# Reshaping a helical minibinder against Agarivorans ferritin

The starting design is a 64-residue minibinder that lays its first and third helices against a helical face of Agarivorans ferritin.

Target sequence: MRFNQLNLLLEHFVSCREAMQAMYRRLELNADSERVRMLLNYLQHQERENAAHLQAFISQAKPELLDTWTDIRLEQDLLDKVAKLSKPADMTSDDVGSLALELSEQSLGLLRLAKDELTMLGARQFLANLIEHQEKRQQQMVHATHRLDDI

Starting binder: SDDKEFYAMYKIFKKAKTENELEEVVKELLKEAEGEDEEEAEKIEKRIPYFADMFQKEIELNQQ

The two are predicted to dock like this:
Amino acid sequence: MRFNQLNLLLEHFVSCREAMQAMYRRLELNADSERVRMLLNYLQHQERENAAHLQAFISQAKPELLDTWTDIRLEQDLLDKVAKLSKPADMTSDDVGSLALELSEQSLGLLRLAKDELTMLGARQFLANLIEHQEKRQQQMVHATHRLDDI
Amino acid sequence: SDDKEFYAMYKIFKKAKTENELEEVVKELLKEAEGEDEEEAEKIEKRIPYFADMFQKEIELNQQ
């Protein structure tokens, strides 16, 4: 996929988060374990908040920053991967944690690639701030999905 | 079952949107634990810090 404006790139990442939310909802409806369903509900909530934060981040950005010309190519289609994703009803809490980390790392990896292709310092700093916030949210998500078996 | 009780506690904590609401949820659940037998009270008291930390961190991250 090619992105010729920063706002189009950012809107793509909003769509990825919304797709993850829908995917976790689909997995929750199919899962057997109540604790797995709770984790999938938590992840739905986190992706809703991720999308909302990104939209707020975009709405607070200066218009000239959002209109920054880009030549960014992302070769992985995270949106399509998430749309096709399926898991068995007997998935474990460890399976949920591993999936969530994998998808979160893939999203961050794409953001880091996009940041590295930007030449304007203002645009690079904008993505750096976004990446830092999403790294903090990932750390909390990993912590929350850990050690469920002990309580 | 026990797993249903675990998810029920998550739902209670999820409704708390502010630190004050979170504190009230913790107080109410600790009071419920006092009315339970030792085994059930231990489960409740063990789970409260987990969910309280989860939603406290959420509130903090949403302020950034």
């Amino acid at each position: 996929m090619r992105f010729n404006q920063l706002n189009l790139l950012l809107e793509h990442f909003v769509s990825c988060r919304e797709a993850m939310q829908a995917m976790y909802r689909r997995l929750e409806l199919n899962a057997d374990s109540e604790r797995v369903r709770m984790l999938l509900n938590y992840l739905q909530h986190q992706e809703r908040e991720n999308a909302a934060h990104l939209q707020a981040f975009i709405s607070q950005a200066k218009p000239e920053l959002l209109d920054t010309w880009t030549d960014i190519r992302l070769e992985q289609d995270l949106l399509d991967k998430v749309a096709k994703l399926s898991k068995p009803a007997d998935m474990t809490s460890d399976d949920v944690g591993s999936l969530a980390l994998e998808l979160s790392e893939q999203s961050l990896g794409l953001l880091r690639l996009a940041k590295d292709e930007l030449t304007m310092l203002g645009a690079r700093q904008f993505l750096a701030n976004l990446i830092e916030h999403q790294e903090k949210r990932q750390q909390q998500m990993v912590h929350a999905t850990h050690r469920l078996d002990d309580i | 079952s026990d797993d249903k009780e675990f998810y029920a506690m998550y739902k209670i904590f999820k409704k708390a949107k502010t630190e004050n609401e979170l504190e009230e949820v913790v107080k109410e659940l600790l009071k419920e634990a006092e009315g339970e037998d030792e085994e059930e009270a231990e489960k409740i008291e063990k789970r409260i810090p987990y969910f309280a930390d989860m939603f406290q961190k959420e509130i903090e991250l949403n302020q950034q």

Binder helix 1 sets Phe6, Tyr7 and Tyr10 around the target's Met38, while its Asp2 and Asp3 form salt bridges with target Arg35. Helix 3 runs from the target's Leu148 and Ile151 toward its Arg137 and Gln140.

All structures here, and the binding outcomes drawn from them, are computed rather than measured. Each round makes substitutions in the incumbent, the best binder so far, and is compared with it.

## Round 1

Asp3Glu lengthens an acid that touches target Glu34 and pairs with Arg35. Lys57Phe replaces a lysine lying against target Gln140. The variant ranks lower. Glu3 keeps the same partners and Phe57 adds target His143, so the contacts do not explain the decline.

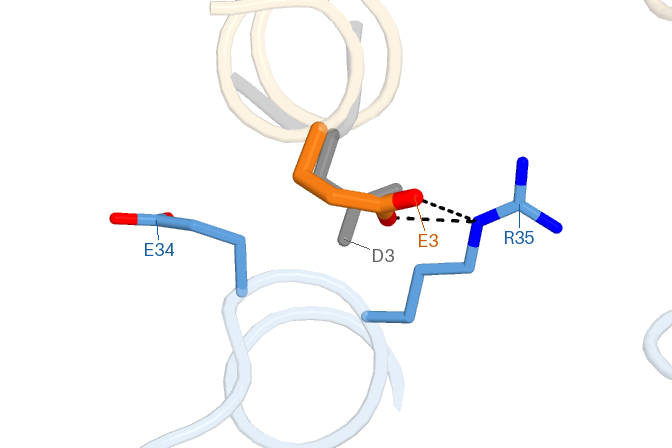
Asp3Glu beside target Glu34 and Arg35, with the old side chain gray, the new one orange and target residues blue. These views use one predicted model apiece and draw its polar contacts as dashes; only those that persist from model to model count as bonds in the text.

## Round 2

Phe6Tyr adds a hydroxyl to a ring nestled among target Arg35, Met38, Leu148 and Ile151. Lys46Glu reverses the charge of a residue that touches target Ile151 and hydrogen-bonds to the Asp150 backbone.

Predicted binding is far weaker, and no reliable pose emerges. The hydroxyl may suit this greasy patch poorly, and glutamate cannot donate lysine's hydrogen bond. Either could contribute.

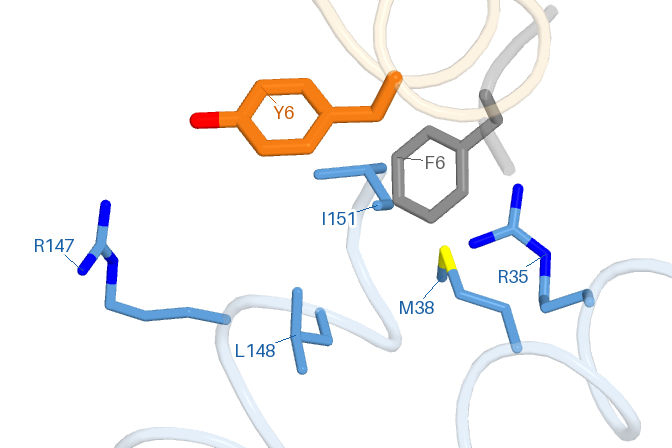
Phe6Tyr with target Arg35, Met38, Leu148 and Ile151.

## Round 3

Asp3Val removes a salt-bridge partner of target Arg35. Glu58Tyr puts a ring in place of an acid that hydrogen-bonds to target His45 and Gln46, close to the like-charged Glu49.

The pair is predicted to destabilize the complex severely. The binder cannot be placed with confidence, so lost charge pairing and crowding of a polar site remain guesses.

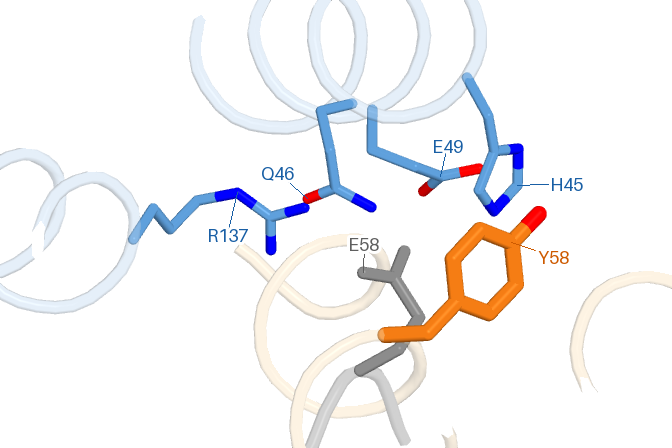
Glu58Tyr laid onto the earlier design's pose, near target His45, Gln46, Glu49 and Arg137.

## Round 4

Lys46Ala trims the side chain that reaches target Asp150 and Ile151, and Lys57His changes the one resting on target Gln140. This design is predicted to bind more weakly. His57 still meets Gln140, but Ala46 only grazes Ile151 and loses the backbone hydrogen bond, a plausible cost.

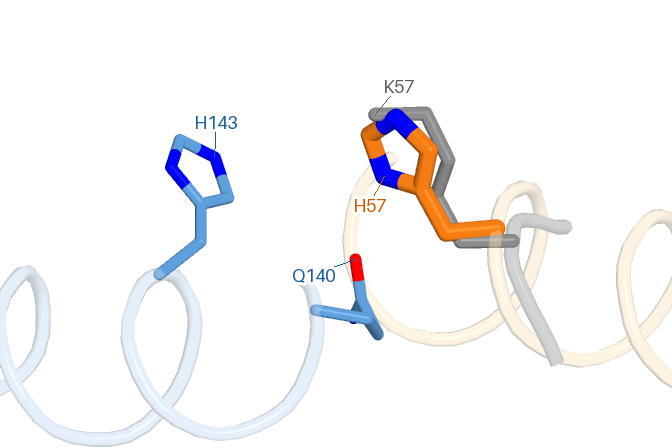
Lys57His with target Gln140 and His143.

## Round 5

Tyr50Ala removes a ring that lies against target Leu148 and Ile151 and hydrogen-bonds to the Ala144 backbone. Glu58Asp shortens the acid bonded to target His45 and Gln46. The variant is predicted to bind more tightly and becomes the incumbent.

Asp58 now hydrogen-bonds to target Tyr42, Gln46 and Gln140, and no longer lies close to Glu49. Ala50 touches target Arg147, while binder Phe51 gains target Leu148 and binder Met54 gains target Ala144. Less bulk may let helix 3 settle closer, and the shorter acid probably eases repulsion, but the two effects cannot be separated.

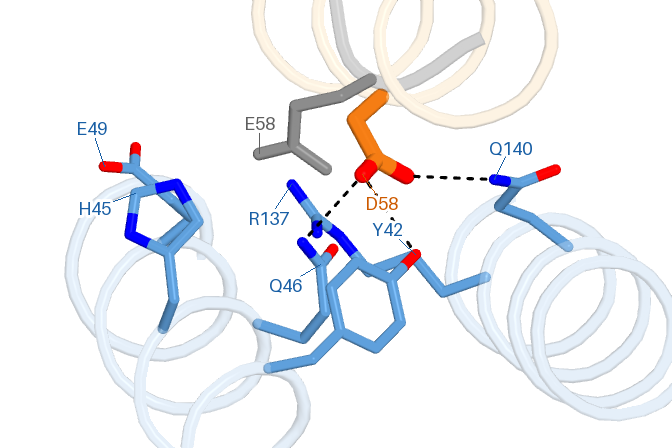
Glu58Asp among target Tyr42, His45, Gln46, Glu49, Arg137 and Gln140.

## Round 6

Phe6Tyr returns to the patch around target Met38, joined by Lys27Asn at a helix 2 position with no steady target contact. The result ranks far lower.

Tyr6 keeps the ring's neighbors and hydrogen-bonds to the target's Leu148 backbone, but binder Asp2 loses its salt bridge with target Arg35. Accommodating the hydroxyl may shift helix 1, though Asn27 could also affect the fold.

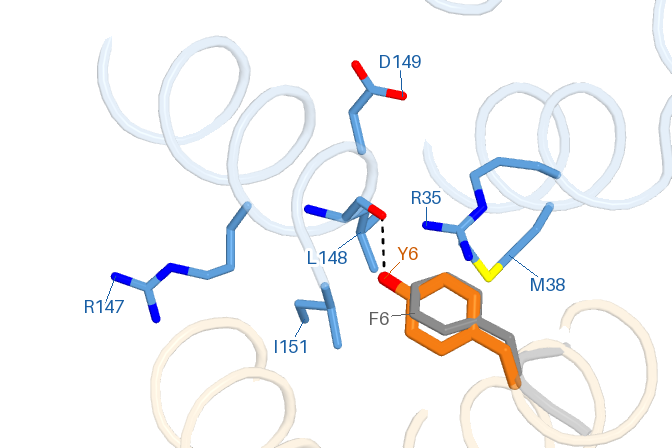
Phe6Tyr with target Arg35, Met38, Leu148, Asp149 and Ile151.

## Round 7

Met54Ile puts a branched side chain where methionine contacts target Tyr42, Ala144 and Leu148. Gln63Asn shortens a residue with no lasting target contact. Predicted binding is essentially unchanged, and the incumbent stays.

Ile54 adds target Arg147, while binder Asp2 again loses its salt bridge. Gains and losses may cancel, and that bridge alone is unlikely to explain round 6.

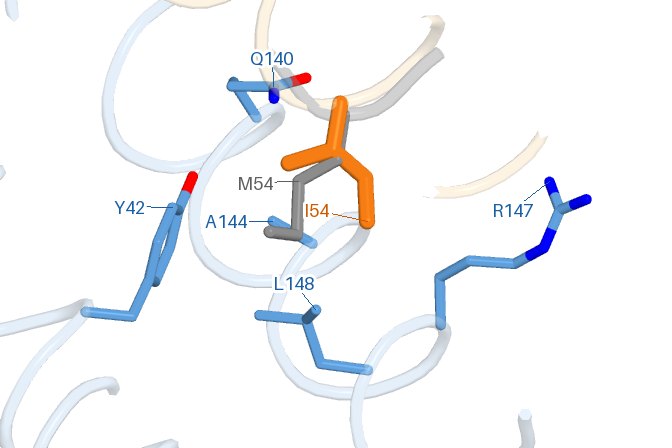
Met54Ile with target Tyr42, Gln140, Ala144, Arg147 and Leu148.

## Round 8

Met54Ile is tried at the same site with Pro49Glu, which replaces a helix 3 proline that just brushes target Arg147. Together they are predicted to stabilize the complex, and both are carried forward.

Ile54 again adds Arg147, while the binder's new Glu49 hardly reaches it. The contrast with round 7 points toward Pro49Glu, perhaps through a steadier helix or long-range attraction to the arginine, but it is never tested without Ile54.

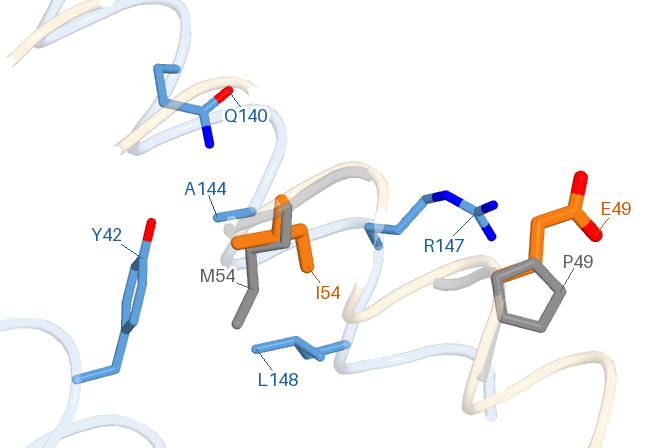
Met54Ile and Pro49Glu with target Tyr42, Ala144, Arg147 and Leu148.

## Round 9

Met9Ile alters a residue without steady target contact. Arg47Phe replaces an arginine that touches target Ile151 and sits near the like-charged Arg35. The design ranks lower.

Phe47 keeps Ile151 and removes that charge proximity, but binder Lys17 now nears target Arg48, and binder Tyr7 loses target Arg37. Any relief from repulsion seems to be outweighed.

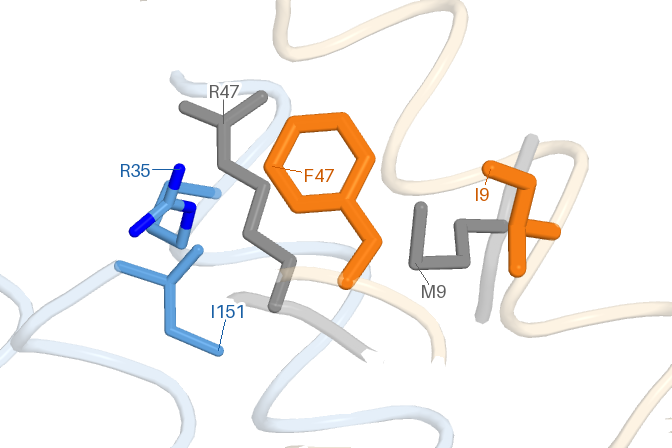
Arg47Phe and Met9Ile, with target Arg35 and Ile151.

## Round 10

Phe6Tyr, at the ring beside target Met38 and Leu148, is paired with Leu30Met, which has no steady target partner. Predicted binding weakens.

Tyr6 hydrogen-bonds to the Leu148 backbone but no longer packs against that residue. Tyrosine has now ranked lower with three different companions, which suggests that the hydroxyl itself is unwelcome.

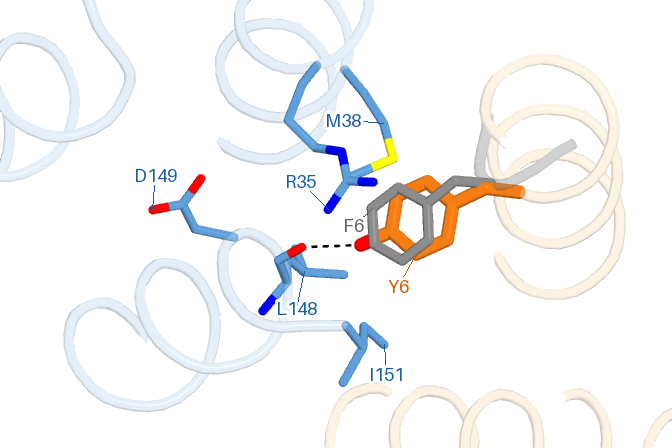
Phe6Tyr beside target Arg35, Met38, Leu148, Asp149 and Ile151.

## Round 11

Gly35Lys and Glu40Thr change binder residues that have no regular contact with ferritin. The variant ranks about level with the incumbent and is not kept. Neither new side chain engages the target, which fits the outcome.

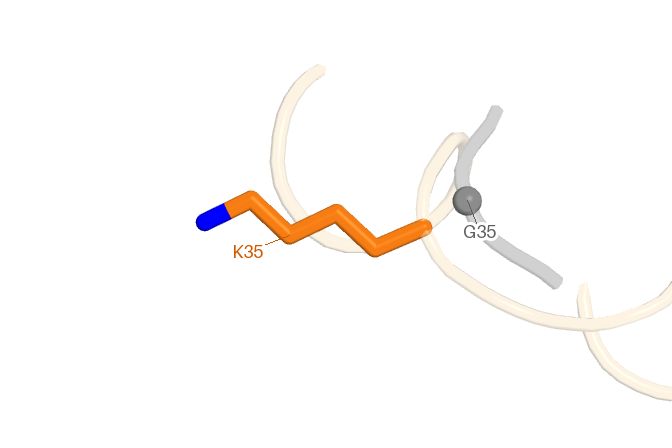
Gly35Lys, with no target residue near enough to be drawn.

## Round 12

Asp3Pro removes an acid paired with target Arg35. Leu61Phe enlarges a side chain lying on target Lys136, Arg137 and Gln140. This variant is predicted to bind much more weakly.

Pro3 makes no steady contact. Phe61 trades Gln140 for His133, and binder Asp58 also stops packing against Gln140. Both ends of the interface may be loosened.

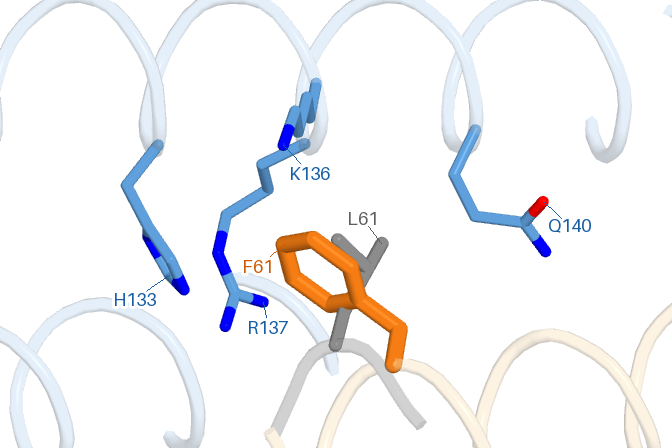
Leu61Phe with target His133, Lys136, Arg137 and Gln140.

## Round 13

Ala50Ile adds bulk beside target Arg147, and Phe55Ile removes a ring that rests on target Tyr42. The ranking falls sharply.

Ile55 has no steady target partner. Ile50 gains target Ile151, but binder Arg47 loses it and binder Ile54 loses Arg147. Lost aromatic packing and a displaced helix 3 are both plausible causes.

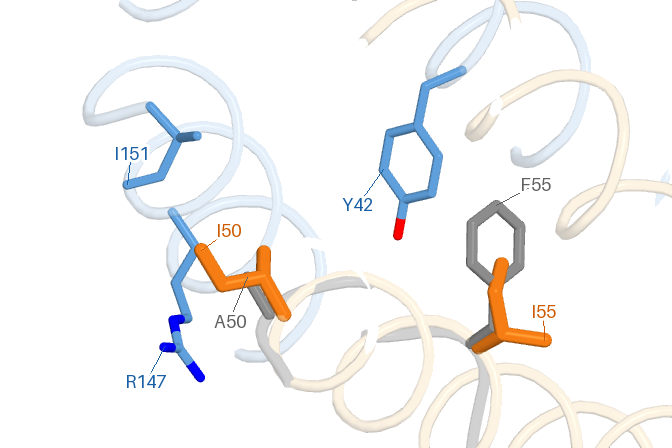
Ala50Ile and Phe55Ile with target Tyr42, Arg147 and Ile151.

## Round 14

Phe6Met puts a flexible chain in the patch around target Met38, while Ala50Pro replaces the alanine against target Arg147. The pair is predicted to destabilize the complex.

Met6 keeps Met38 and Ile151 but loses Arg35 and Leu148, and Pro50 exchanges Arg147 for Ile151. Methionine probably fills the site less well, and proline may strain the helix.

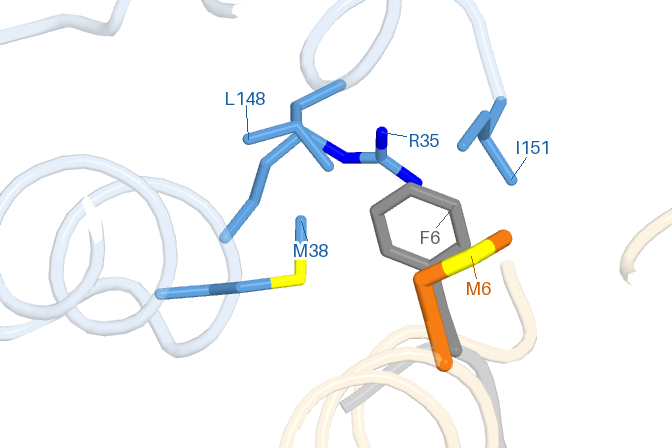
Phe6Met with target Arg35, Met38, Leu148 and Ile151.

## Round 15

Ala50Gln lengthens the residue facing target Arg147. Asn62His replaces an amide that touches target Glu49 and hydrogen-bonds to Arg137. Much weaker binding is predicted.

Gln50 meets target Ile151 instead of Arg147, and His62 only skims its former partners. Again, a larger residue at position 50 may disturb how helix 3 sits.

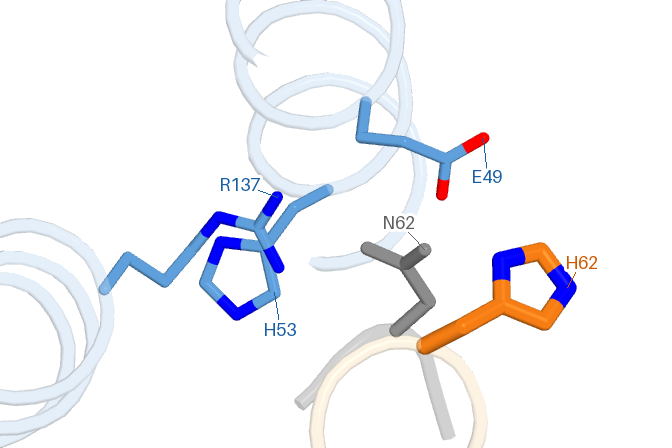
Asn62His near target Glu49, His53 and Arg137.

## Round 16

Arg47Tyr changes the residue by target Arg35 and Ile151, and Asn62His again replaces the partner of target Glu49 and Arg137. The design ranks lower.

Tyr47 keeps Ile151, and His62 hydrogen-bonds to target Glu49 but loses Arg137. That exchange may be unfavorable, although a ring at position 47 also accompanied a decline in round 9.

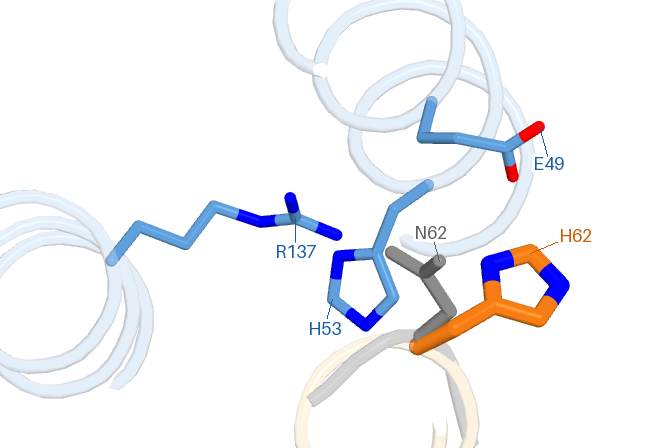
Asn62His with target Glu49, His53 and Arg137.

## The final design

The best design is the one from round 8, carrying Pro49Glu, Tyr50Ala, Met54Ile and Glu58Asp. It ranks far higher than the start, and its predicted interface is confident.

Final binder: SDDKEFYAMYKIFKKAKTENELEEVVKELLKEAEGEDEEEAEKIEKRIEAFADIFQKDIELNQQ

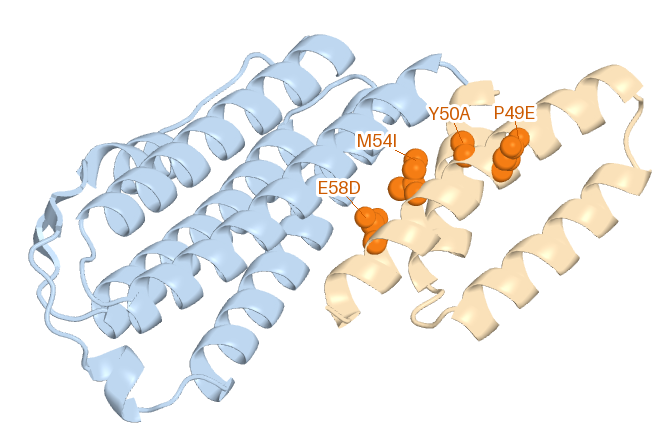
The final complex, with the target pale blue, the binder pale orange and side chains that differ from the start as orange spheres.

## What this target wants

The predictions favor a hydrophobic center, with binder Phe6, Tyr7, Tyr10, Phe51, Ile54 and Phe55 covering the target's Met38, Tyr42 and Leu148. Position 6 does best as phenylalanine, and position 50 as a small alanine. Helix 3 appears to prefer glutamate to proline at position 49.

Around that center, they favor short polar side chains. Binder Asp2 and Asp3 pair with target Arg35, and binder Asp53 with target Arg147. Binder Asp58 links target Tyr42, Gln46 and Gln140, while binder Leu61 and Asn62 hold the end near target Arg137.

Designs rank lower with tyrosine or methionine at binder position 6, larger residues or proline at 50, replacements for Asp3 or Lys46, or rings at 47, 57, 58, 61 or 62. Because every substitution comes paired with another, these are tendencies, and the case against Tyr6 is the best supported.